User: The target is a putative acyl carrier protein from Actinomycetes: MQQDGNSVVVDRARFAELRDLAAEIFSATPEEVEAAESFVDDLGADSLLAIELVSRLEQVYDVVVDPEDIPLLVDLNTTYRVVAAGAGW

The starting design is a 93-residue minibinder: SKEADFLIDSLDLLEKLLKEYKDSPEAPEVVKLVKKVMRELRKMVEKNFSEKIVKIFKEMYNKIERSNEAESQYEIVKFYKKAIVEQIEKEQQ

Where do they meet?

Expert: The binder's third and fourth helices face a mostly helical site on the target. There, L48, A50, I51, V54, P67 and I70 offer nonpolar surface, alongside polar S47 and S55 and acidic D46, E58 and E68. Every structure and effect on binding described here is computed, not measured.

User: Call the best design so far the parent. Binder K63 forms a salt bridge with target E58. I only have budget for improvements. Does K63R qualify?

Expert: It doesn't; predicted binding goes down. Arginine keeps the charge, and without a reliable model of this complex the loss is unexplained.

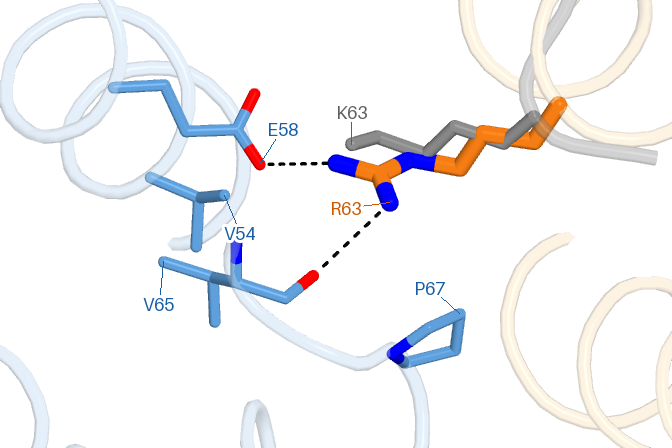
K63R near target V54, E58, V65 and P67, with the old side chain gray, the new one orange and target residues blue. Dashes in these pictures mark polar contacts in a single prediction; the text counts only contacts that most of the models share.

User: Binder F79, in helix 4, rests against target A50, I51, V54 and I70. Would F79Q outcompete the parent?

Expert: No, it is predicted to lose badly. Its placement is uncertain, but a polar amide probably suits this hydrophobic patch much less than an aromatic ring does.

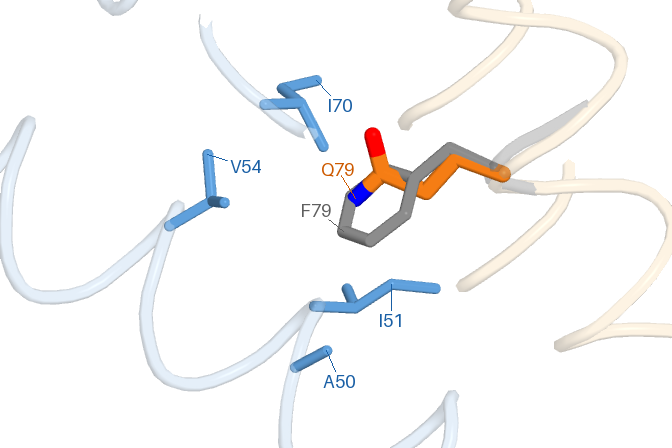
F79Q laid onto the parent's pose, with target A50, I51, V54 and I70.

User: Is F79K, at the same patch, worth pursuing?

Expert: No, modelled binding is far worse. The new contacts are unresolved, though lysine would presumably bring an unpaired charge into nonpolar surroundings.

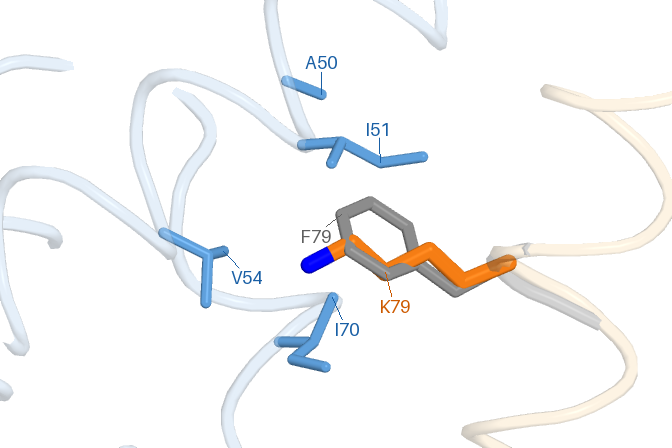
F79K overlaid on the parent's pose, beside target A50, I51, V54 and I70.

User: Binder E86, in helix 4, lies against target S47 and hydrogen-bonds to its side chain and backbone, close to the like-charged D46. Is E86S expected to increase affinity?

Expert: No; a decrease is expected. No dependable structure emerges, but serine may be too short for those hydrogen bonds, outweighing any relief from repulsion.

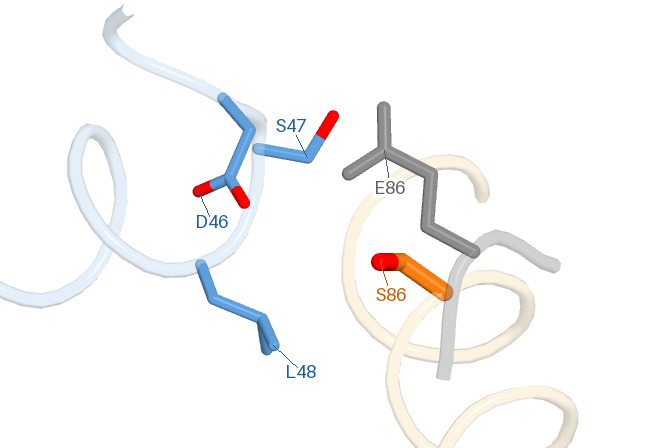
E86S with target D46, S47 and L48.

User: Binder A83, a turn from E86, touches target S47 and I51. Say whether A83Q+E86G hurts or helps.

Expert: It hurts greatly in the prediction, leaving the geometry unclear. Glutamine may crowd a close fit, while glycine removes the hydrogen-bonding side chain and may loosen the helix. This trial cannot separate the two.

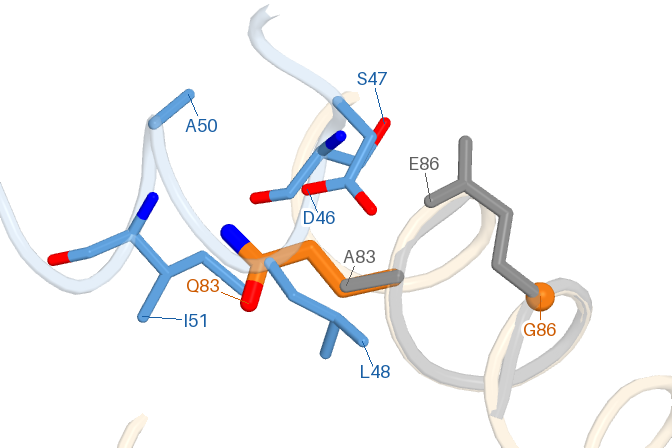
A83Q+E86G on the parent's pose, with target D46, S47, L48, A50 and I51.

User: Binder L33, in helix 2, has no consistent target contact. Does L33F make my budget?

Expert: It doesn't; computed binding drops, and the arrangement is uncertain. Contacts offer no explanation, though a larger ring might disturb the binder's own packing.

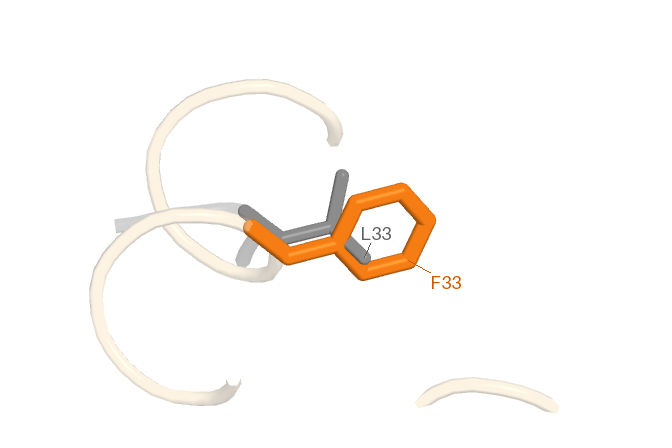
L33F, with no target residue close enough to draw.

User: In helix 4, binder K90 pairs with target D46, while binder E86 holds target S47. Would E86K+K90G outcompete the parent?

Expert: No, it is expected to lose by a wide margin. The complex is poorly defined, but giving up both the salt bridge and the hydrogen bonds could release this end of the helix.

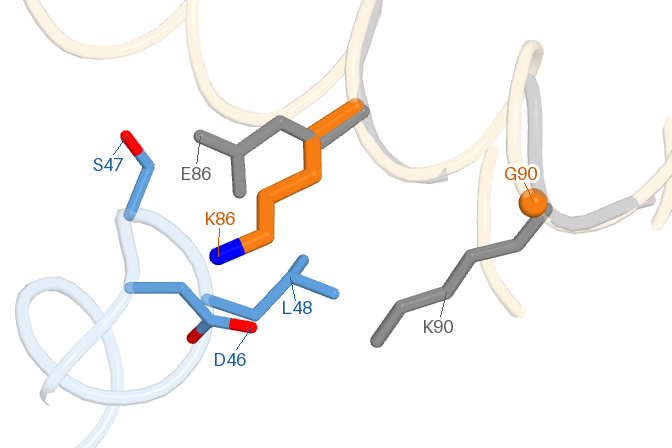
E86K+K90G placed on the parent's pose, near target D46, S47 and L48.

User: Binder S72, early in helix 4, sits against target P67. Is S72V worth pursuing?

Expert: No, predicted binding is much weaker. With no trustworthy placement, I can only infer that branched valine fits poorly where small serine meets the proline.

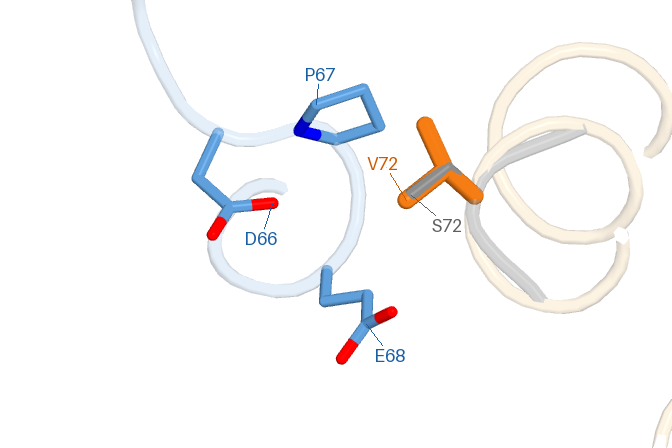
S72V superimposed on the parent's pose, with target D66, P67 and E68.

User: Binder E75, in helix 4, touches target P67 and E68. Should E75K+E86N, which also changes the partner of target S47, increase affinity?

Expert: No; a decrease is expected, and the contacts cannot be assigned. Weaker hydrogen bonding to target S47 would fit the E86S result, but either replacement could contribute.

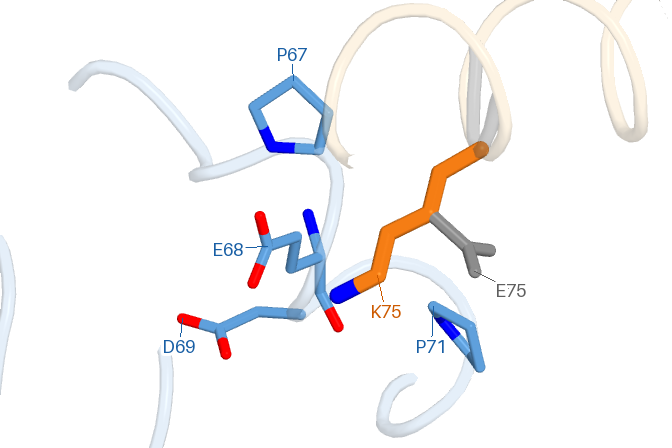
E75K on the parent's pose, with target P67, E68, D69 and P71.

User: Binder E71, in helix 4, lies against target E68, another acid. Does E71K hurt or help?

Expert: It helps, by prediction, and joins the parent. Lysine only grazes target E68, so removing repulsion is a likelier cause than forming a salt bridge. Binder I56 also loses contact with target L48.

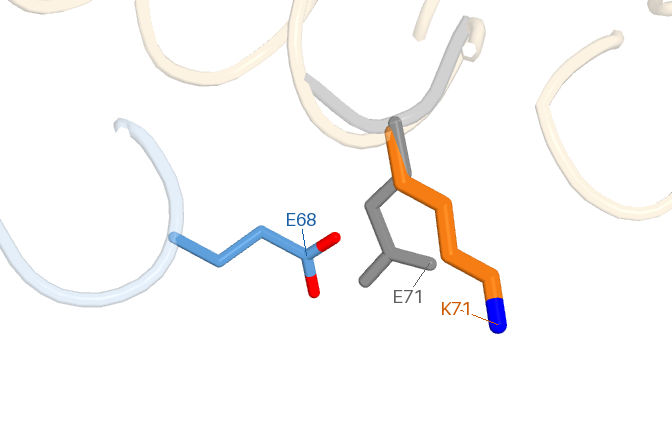
E71K beside target E68.

User: In this parent, binder K63 still pairs with target E58. Does K63R qualify for my budget here?

Expert: It doesn't; predicted binding falls sharply. Again the complex is too uncertain to show why.

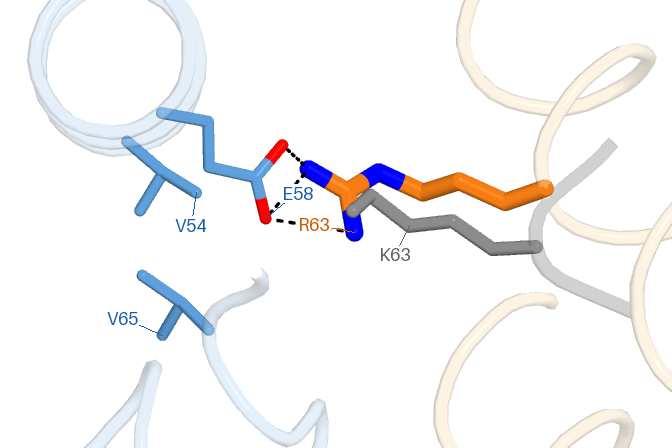
K63R with target V54, E58 and V65.

User: Binder K82, in helix 4, just brushes target S47. Would K82Y outcompete the parent?

Expert: No, it is predicted to fall far behind, with no settled binding geometry. So faint an original contact doesn't explain so large a loss.

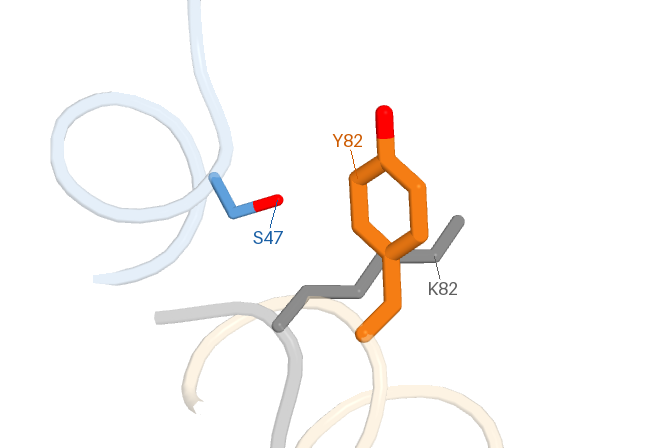
K82Y next to target S47.

User: Is K63L, at the helix 3 salt bridge to target E58, worth pursuing?

Expert: No, computed binding is far worse. The structure is doubtful, but leucine cannot form a salt bridge, which probably contributes.

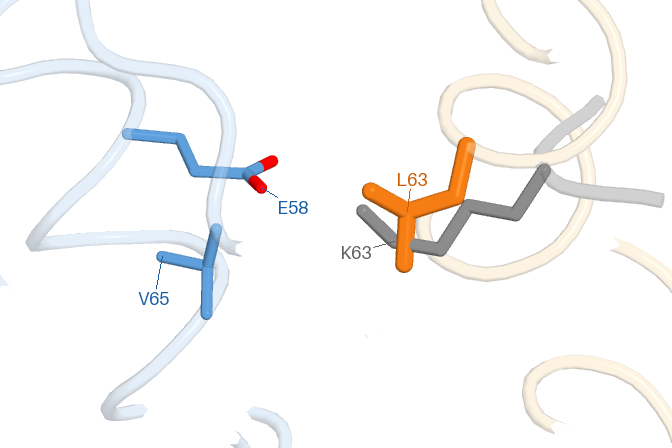
K63L with target E58 and V65.

User: Back to binder A83, against target S47 and I51. Is A83N expected to raise affinity?

Expert: No; a large decrease is expected. Its contacts are unknown, but asparagine may be too big and polar for the space alanine fills.

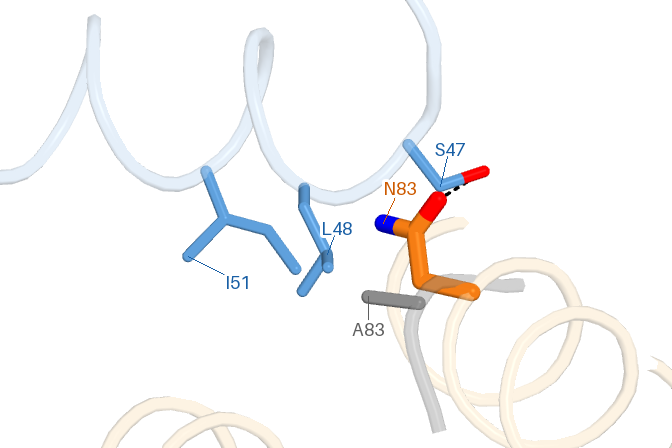
A83N near target S47, L48 and I51.

User: Binder S67, in the loop before helix 4, makes no lasting target contact. Say whether S67L hurts or helps.

Expert: It helps predicted binding and is carried forward with E71K. Leucine reaches target P67, probably extending the hydrophobic cover over that ring. Binder I56 also regains target L48.

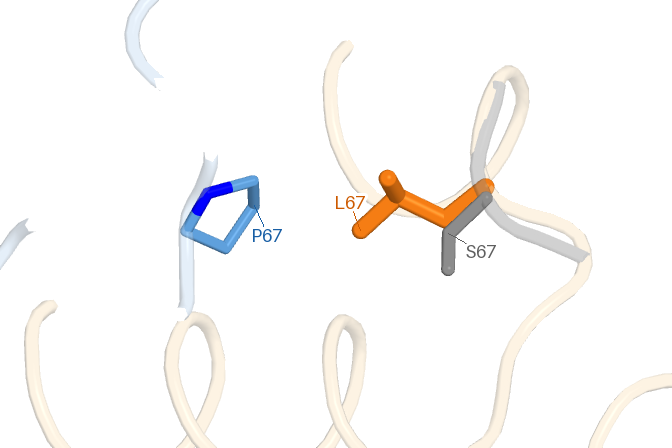
S67L beside target P67.

User: Binder E59, in helix 3, skims target I51 and S55. Does E59D earn a place in my budget?

Expert: It doesn't; modelled binding is about flat, so the parent stays. Aspartate brushes only target I51, and binder A83 loses its contact with that residue. These contacts seem to matter little.

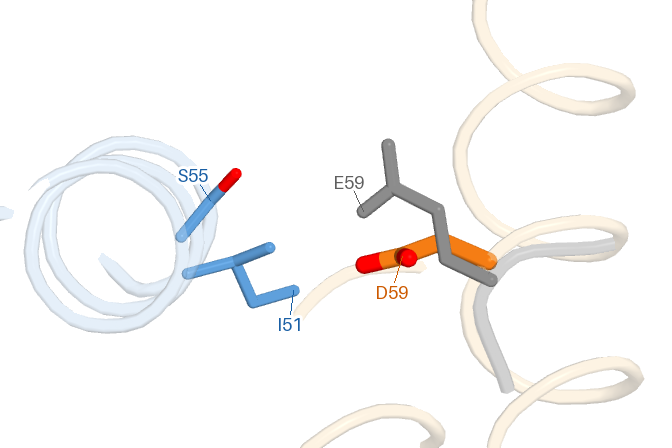
E59D with target I51 and S55.

User: Would E75I, changing the binder glutamate against target P67 and E68, outcompete the parent?

Expert: No, it is predicted to lose. Isoleucine touches both residues still. Binder E59 gains a hydrogen bond to target S55 and binder K82 settles against target S47, while binder I56 leaves target L48. These mixed changes give no clear explanation.

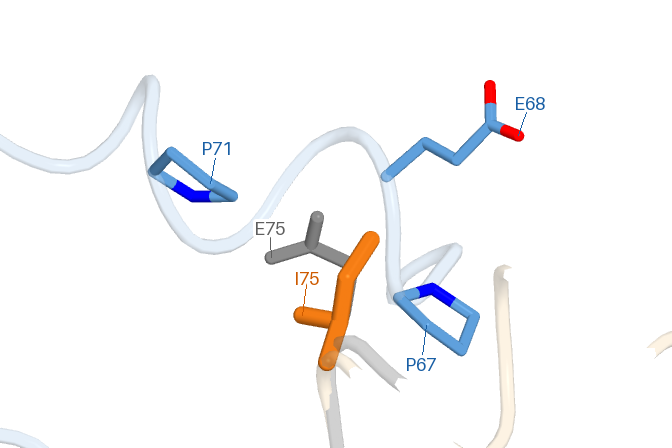
E75I with target P67, E68 and P71.

User: Binder K63 bridges to target E58, while binder Q92, at the end of helix 4, has no regular partner on the target. Is K63R+Q92N worth pursuing?

Expert: Yes, it is predicted to bind better, and both replacements enter the parent. R63 keeps the bridge, and N92 still has no stable target contact. Binder K82 now rests on target S47, while binder A83 and E86 lose their packing against target I51 and S47, respectively. The contacts don't explain the gain. K63R alone lost twice, but before S67L was present, so neither replacement can take sole credit.

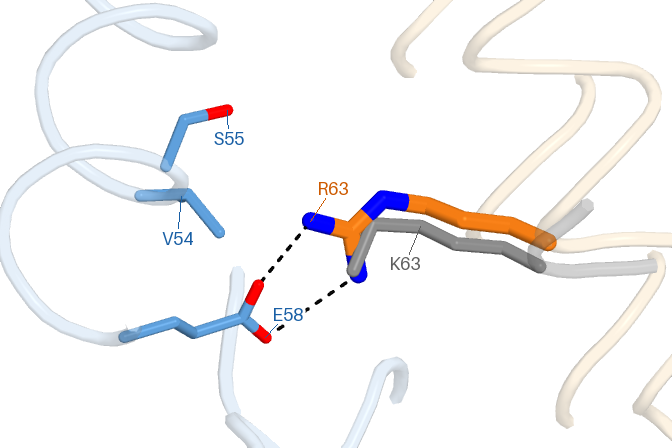
K63R near target V54, S55 and E58.

User: Binder S72 still touches target P67. Is S72R expected to increase affinity?

Expert: No; a steep decrease is expected. Arginine forms a salt bridge with target D66 but gives up the proline contact, and binder K82 slips off target S47. Together with S72V, this suggests that a small side chain matters more here than an added charge pair.

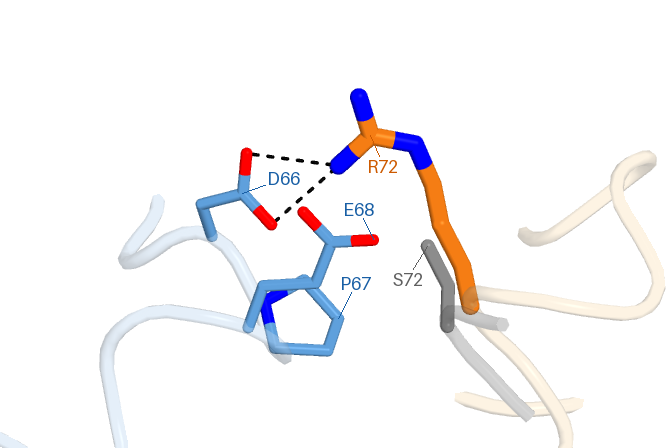
S72R with target D66, P67 and E68.

User: Which design is best overall?

Expert: The one carrying K63R+S67L+E71K+Q92N, which has a confidently modelled interface and far better predicted binding than the start. Its sequence is: SKEADFLIDSLDLLEKLLKEYKDSPEAPEVVKLVKKVMRELRKMVEKNFSEKIVKIFKEMYNRIERLNEAKSQYEIVKFYKKAIVEQIEKENQ

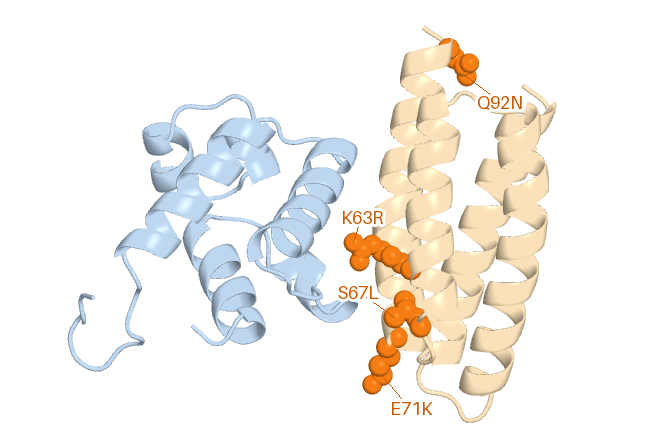
The final complex, with the target pale blue, the binder pale orange and side chains that differ from the start as orange spheres.

User: What does this target want from a binder?

Expert: The predictions favor a hydrophobic center, with binder F79 on target A50, I51, V54 and I70, and binder L67 on target P67. Binder I56, I76 and Y80 add packing, though no trial changes them. Small side chains are preferred at binder 72 and 83, where the fit appears close.

Around that center, they favor binder E86 hydrogen-bonding to target S47, and positive charges at binder 63 and probably 90, facing target E58 and D46. Arginine at 63 comes out ahead only in the final combination. Near target E68, lysine beats glutamate at binder 71, yet binder E75 is best kept, so not every acid near this acidic site is a liability.

They disfavor polar or charged replacements for binder F79, larger residues at 72 or 83, a shorter side chain at 86 and leucine at 63. L33F and K82Y also lower predicted binding, so a position with little target contact is not necessarily free to change.